The target, a DNA replication factor Cdt1 C-terminal domain-containing protein from Clupeocephala: MTPKMERALVSMALKSAEKPADDKTSPVPNCPTPTQTPAALKGVSQTLLERIRAKEAQKLQAVMTRNPAQDERLLMMSRLSELARILRNVFVAEKKPALIMEVACNRMVASYKSALSTGEMEKHLRLLAEVASDWLTIVPIRKDFYLKLNKNTELSVIQDKLHARLKEEERL

The starting design, a 63-residue minibinder: GIDLSKMSREELERLLDVLEVILKRYNDSLSFWDDPGSEEAKTYEAALDYIMDRMQEVERALQ

Folding the sequences together gives this model.
Amino acid sequence: MTPKMERALVSMALKSAEKPADDKTSPVPNCPTPTQTPAALKGVSQTLLERIRAKEAQKLQAVMTRNPAQDERLLMMSRLSELARILRNVFVAEKKPALIMEVACNRMVASYKSALSTGEMEKHLRLLAEVASDWLTIVPIRKDFYLKLNKNTELSVIQDKLHARLKEEERL
Amino acid sequence: GIDLSKMSREELERLLDVLEVILKRYNDSLSFWDDPGSEEAKTYEAALDYIMDRMQEVERALQ
């Protein structure tokens, strides 16, 4: 997906291979070498260029070490607005103040347009309860988890909160 | 209230069994979403919450 990054890497490789005889190259900086930039700061030192290249390499390494767990969290958060709507519809259809997690997940997997396992759906509901804790509550009782919704909060308010929270976490 | 610290493990388990029966009966017998603002629905919701809280308290005593 990143042809710009491929070209940057190829360019860096070609540049490092341009004069493979650096150990044979004259130590005198030739006059054509420093002419690529405006001459306002004549004779840009090789040390400055090396620092720039080191900084760019460090930036690339930071991108490549990006936290996969945060990427997964953001993907899951992007689904929560639709899942909240589906969950509320399940509560309305079941006509119960509390639902067992397993029951809710089975219903929601059948309704959601993407293929999520029941285990994956449970992870999403736990995240939803974390992000919208004033709306969805998970109560552990013996070997079951009971889900409860705050009926006093409009779904649109929760969906707006979820969208805002996703935007906030994308900035991190 | 009952002093859970003085109950045997077996007594706590039986209490938890009774509370679970009551929890399921309240949860199954309500058409909560048909008239969620009614005083009856609010009363049953509060009772359900109370029962859940007591069950969690009993479970902590069993640890």

The site on the target combined a helix (R88, F91, V92), the loop after it (K95 to A98), and strands bearing V139, I141, Y146 and K148, with R142 and K151 in adjoining loops. It offered nonpolar patches among positively charged side chains. In what follows, residues numbered up to 63 belong to the binder and all higher numbers to the target.

The binder's first helix placed E13, D17 and E20 around R142, while L23 met Y146 and D28 paired with K96. Its connecting loop laid W33 against F91 and V92, and its second helix set M52 on the strands. All structures and outcomes here came from computational prediction, and none was confirmed by experiment. Each variant was compared with the parent sequence, meaning the best design up to that point.

I22M changed a first-helix residue that had no consistent contact with the target. Predicted affinity held steady, and the parent sequence was kept. Methionine found no partner either, probably because this position lay outside the interface.

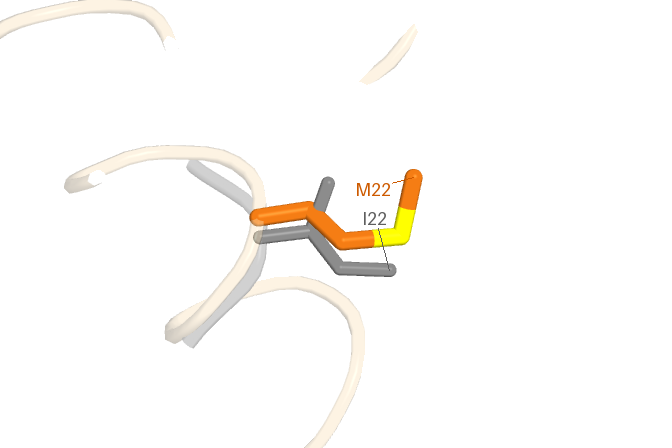
I22M is shown with the old side chain gray and the new one orange; target residues, blue in close-ups, are too distant to appear. Throughout, dashed lines are the polar contacts of just the one model drawn; the text counts only contacts that most of the models share.

D34Y/M52W/Q56R replaced a salt bridge partner of K95, the methionine lying across V139, I141, Y146 and K148, and a glutamine hydrogen-bonded to the P140 backbone. Predicted affinity fell sharply, and the variant was dropped. The binder could not be placed reliably, so its new contacts were unknown. A rigid tryptophan may have fitted poorly where flexible methionine had followed the surface, but that substitution was not tested alone.

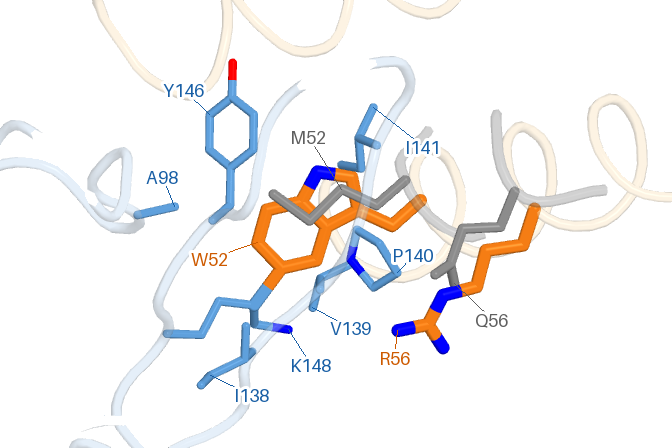
M52W and Q56R are shown near target V139, P140, I141, Y146 and K148.

In P36Y/M52Y/Q56W, aromatic rings replaced the same two helix residues and a loop proline that rested against K151. The result was a large fall in predicted affinity, leaving the parent sequence in place. Again no dependable binding geometry emerged. Crowding against the strands was plausible, since positions 52 and 56 lay about a helical turn apart and both had grown.

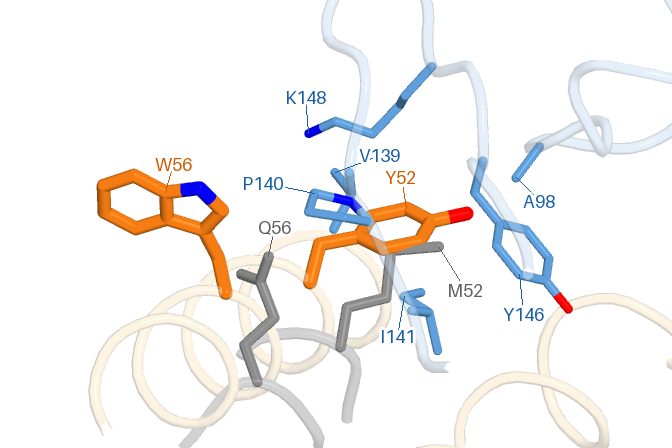
M52Y and Q56W are shown with target V139, P140, I141, Y146 and K148.

E45L exchanged a second-helix glutamate, salt-bridged to K151, for a nonpolar side chain. Predicted affinity was essentially unchanged, and the substitution was not retained. Leucine settled against P97, so a hydrophobic contact may have made up for the lost charge pair.

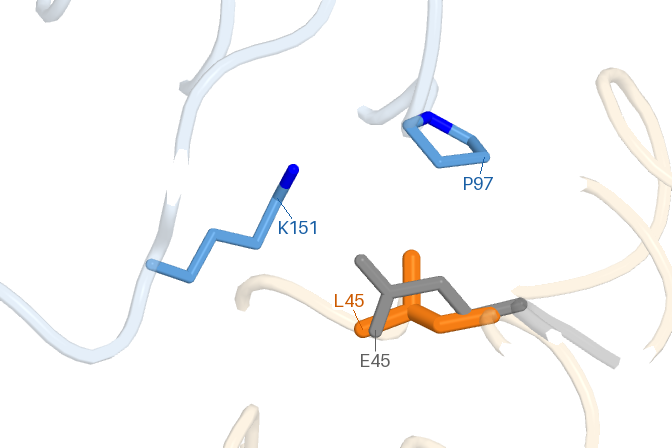
E45L is shown beside target P97 and K151.

D17N/S31R/D34Y removed the acids paired with R142 and K95 and replaced a loop serine that grazed K95. With predicted affinity about level, the parent sequence stood. N17 hydrogen-bonded to R142, R31 only brushed E94 and K95, and Y34 lay against K151 and hydrogen-bonded to it. These interactions may have offset losses elsewhere, where E13 released R142 and F32 left P97 and K151.

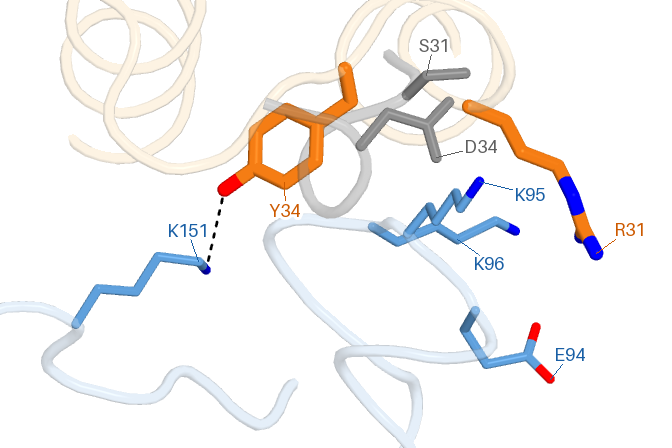
D34Y and S31R are shown near target E94, K95, K96 and K151, with the old binder overlaid on the new pose.

F32Y added a hydroxyl to a loop ring that touched P97 and K151. It made no appreciable difference to predicted affinity and was set aside. Tyrosine kept both partners and reached K96, while W33 lost contact with K151, which suggested an even trade.

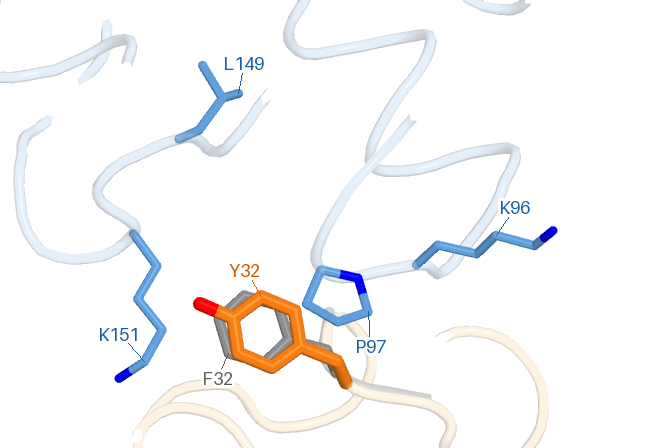
F32Y is shown with target K96, P97, L149 and K151, with the old binder overlaid on the new pose.

E20S/L23F/E45Q neutralized glutamates paired with R142 and K151 and enlarged the leucine on Y146. Predicted affinity fell, so none of these was kept. S20 and Q45 formed hydrogen bonds to the original partners, and F23 touched A98 as well as Y146. However, E13 and M55 lost R142, and P36 lost K151. Weaker electrostatic attraction or a poorer fit of the ring could have outweighed any benefit from removing E20's charge near the target's acidic D144.

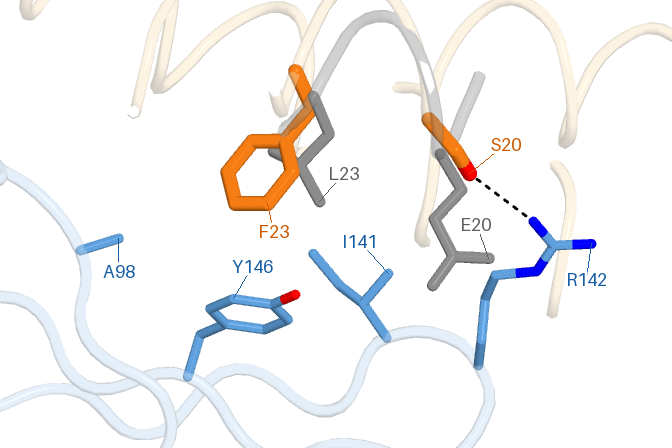
L23F and E20S are shown among target A98, I141, R142 and Y146.

K42D reversed the charge of a second-helix residue that had no stable target contact. Predicted affinity rose, and this variant became the parent sequence. D42 formed a salt bridge with K151. Because the substitution came alone, the gain could be assigned to it, most likely because an attractive charge replaced a repulsive one near the target lysine.

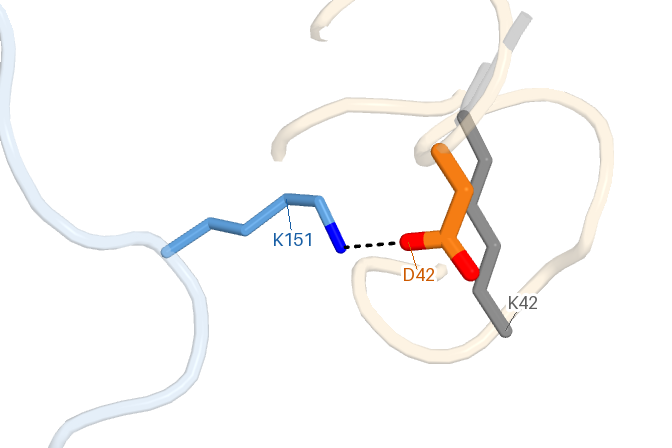
K42D is shown next to target K151.

N27G/A41L/L48Y removed the asparagine hydrogen-bonded to the A98 backbone and enlarged residues touching K151 and P97, respectively. A steep fall in predicted affinity ruled it out. G27 merely skimmed the target loop, L41 had no lasting contact, and Y48 lay on P97 and A98. Glycine cannot make a side-chain hydrogen bond and tends to destabilize helices, making it a reasonable suspect, although either larger residue could have contributed.

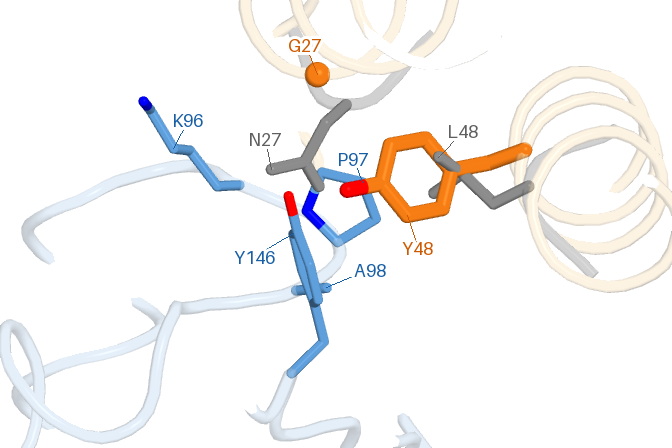
N27G and L48Y are shown with target K96, P97, A98 and Y146.

A41Y placed a large ring where alanine had sat against K151. Predicted affinity fell, and alanine stayed. Tyrosine still touched K151, but the binder shifted: F32 left K151, and W33 lost both L149 and its hydrogen bond to the K96 backbone. Although N27 gained contact with K96 and P97, the extra bulk seemed to unsettle the binder's loop. A preference for a small residue here also fitted the variant containing A41L.

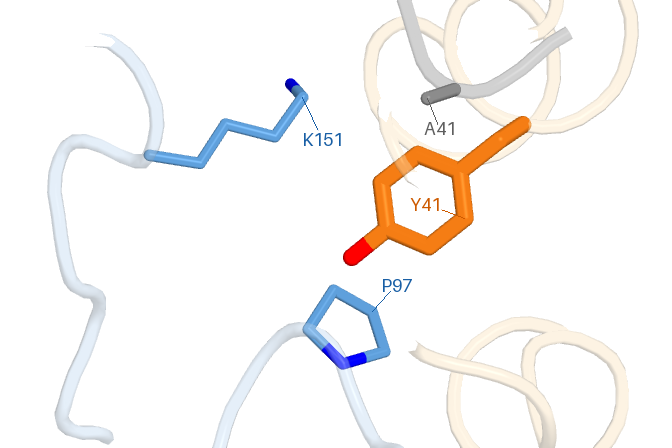
A41Y is shown beside target P97 and K151.

D35N neutralized a loop aspartate with no regular partner on the target. Predicted affinity stayed about the same, as did the parent sequence. Asparagine was equally unengaged, suggesting that this charge mattered little to the interface.

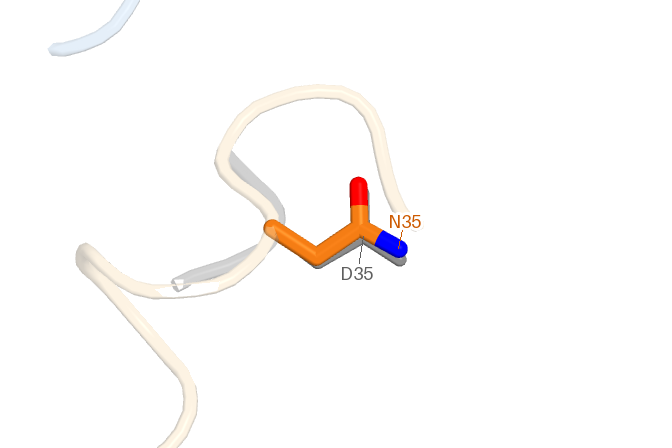
D35N is shown with no target residue near enough to draw.

E13R reversed a first-helix charge that, in this parent sequence, made only glancing contact with R142. There was no real change in predicted affinity, and E13 was retained. Arginine made no persistent contact and could presumably point away from the target's positive charge.

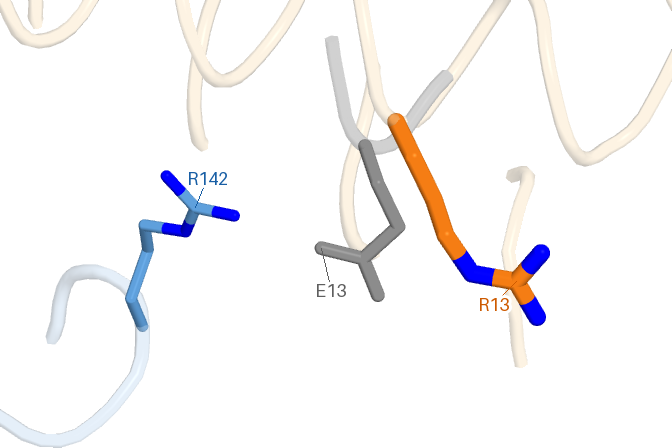
E13R is shown near target R142.

D34E/E45D/L48I made conservative substitutions at residues salt-bridged to K95 and K151 and at the leucine on P97. Predicted affinity rose, and all three joined K42D in the parent sequence. E34 no longer held K95. The shorter D45 formed a salt bridge with K148 while still touching K151, and I48 contacted both P97 and K148. With D42 already pairing with K151, redirecting an acid toward K148 may have distributed the charges better, though no single substitution could be credited.

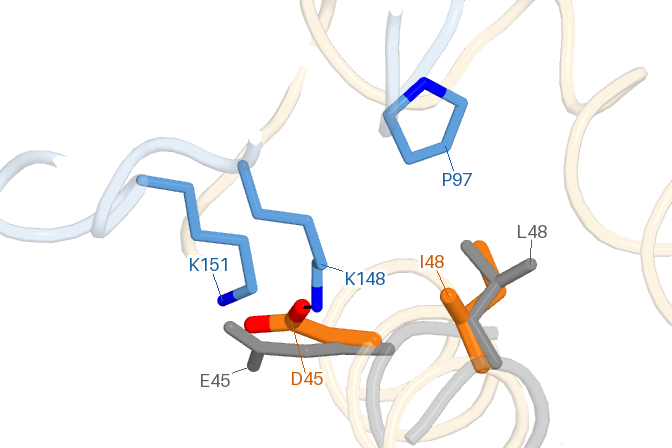
E45D and L48I are shown with target P97, K148 and K151.

D45Q/M52Y/M55V altered the acid now paired with K148, the methionine spanning the strands, and another methionine on I141. Predicted affinity fell a long way, and the variant was discarded. Q45 hydrogen-bonded to the K151 backbone, Y52 reached T137 and L147 but left I141, and V55 touched V139 and I141. The salt bridges from positions 20 and 45 disappeared, along with Q56's bond to P140. As in the earlier variants with a ring at 52, poor shape matching was a possible cause, here mixed with the loss of an acid.

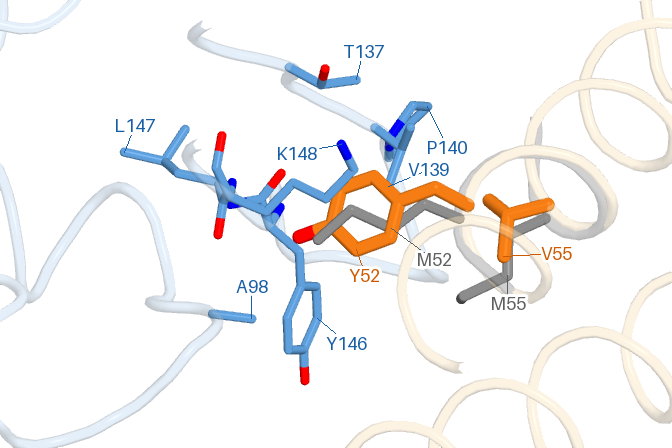
M52Y and M55V are shown near target T137, V139, Y146, L147 and K148, with the old binder overlaid on the new pose.

L16F enlarged a first-helix leucine that leaned on R142. Predicted affinity remained level, so leucine was kept. The ring contacted both I141 and R142, but D17 and E20 lost their salt bridges to R142. Added nonpolar contact apparently came at the expense of charge pairing.

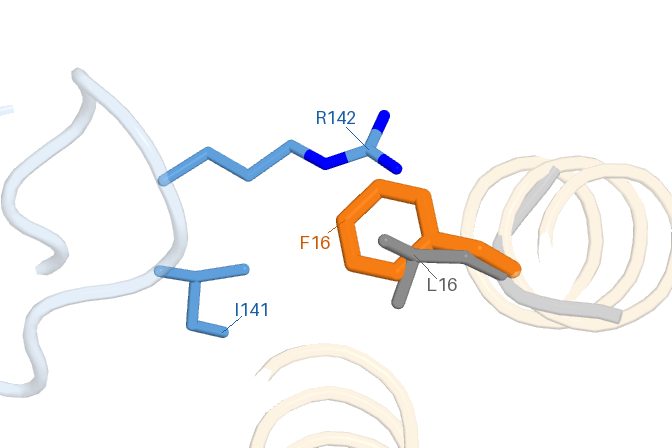
L16F is shown beside target I141 and R142.

S29I/D42N/Q56L changed a loop serine at the fringe of K95 and P97, the acid paired with K151, and the glutamine bonded to P140. The combination left predicted affinity much as it was and was not adopted. I29 rested on P97, N42 hydrogen-bonded to K151, and L56 met V139. The new hydrophobic contacts may have compensated for weaker polar ones.

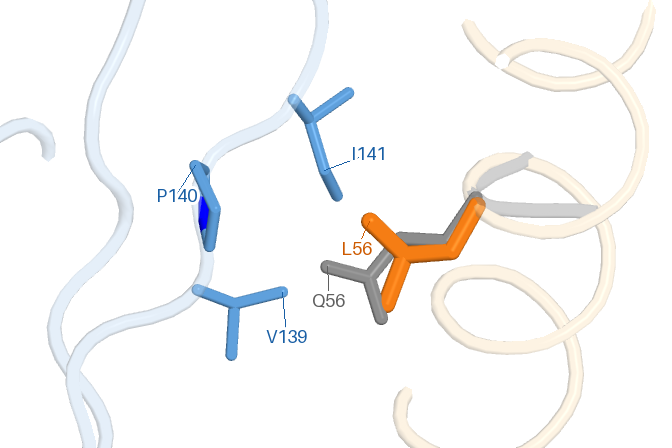
Q56L is shown with target V139, P140 and I141.

D17Q/L23D/D45E removed an acid paired with R142, put a charge in place of the leucine on Y146, and lengthened the acid paired with K148. Predicted affinity fell heavily, and the parent sequence remained. Q17 lost R142, D23 left Y146 and scarcely reached K96, and E45 paired with K151 again. E20's salt bridge and N27's hold on A98 also vanished. Aspartate is costly to strip of water against an aromatic surface, so L23D was a likely contributor, though its effect was not isolated.

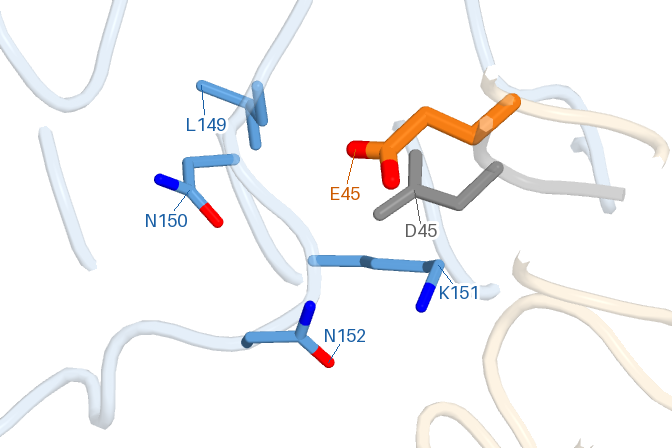
D45E is shown near target L149, N150, K151 and N152, with the old binder overlaid on the new pose.

L30V/W33F/P36A shrank three loop residues. L30 had touched K95, P36 had held K151, and W33 had spanned F91, V92, K95, L149 and K151 while hydrogen-bonding to the K96 backbone. Predicted affinity fell, and the substitutions were rejected. The binder moved, with V30 on P97, F33 on R88, F91 and V92, and A36 disengaged. Phenylalanine lacks tryptophan's reach and ring NH, and alanine lacks proline's rigidity, so either change might have loosened the loop's fit.

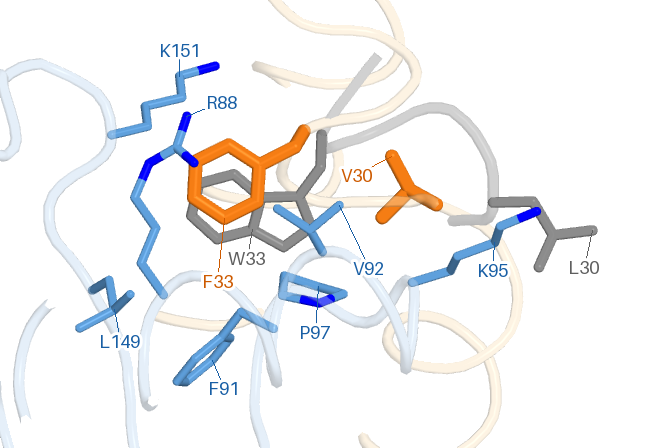
W33F and L30V are shown among target R88, F91, V92, K95, P97, L149 and K151.

The best design overall carried D34E/K42D/E45D/L48I, with higher predicted affinity than the start and a confidently modelled interface: GIDLSKMSREELERLLDVLEVILKRYNDSLSFWEDPGSEEADTYDAAIDYIMDRMQEVERALQ

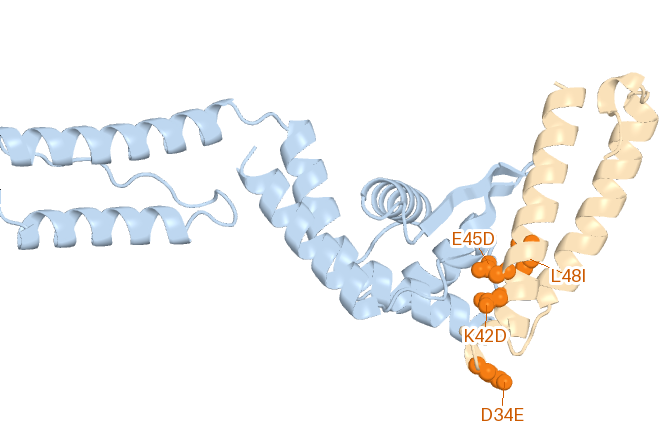
The final complex is shown with the target pale blue, the binder pale orange, and side chains that differ from the start as orange spheres.

Taken together, the predictions favored a binder that covered the target's nonpolar patches and placed acids within reach of its basic residues. D42 paired with K151, D45 and D49 with K148, D28 with K96, and E13, D17 and E20 with R142. Placement appeared to matter more than net charge, since K42D raised predicted affinity while D35N and E13R left it level. Some salt bridges could also be exchanged for other contacts without evident cost.

For the rest of the interface, the predictions favored flexible methionines at 52 and 55 over the strands, aliphatic residues at 23 against Y146 and at 48 against P97, an asparagine at 27 bonded to the A98 backbone, and a small residue at 41. In the loop, they favored tryptophan at 33 and proline at 36. The most direct warning was against bulk at 41. Aromatic rings at 52, an acid at 23, glycine at 27 and smaller loop side chains also looked best avoided, although that evidence came only from combined substitutions.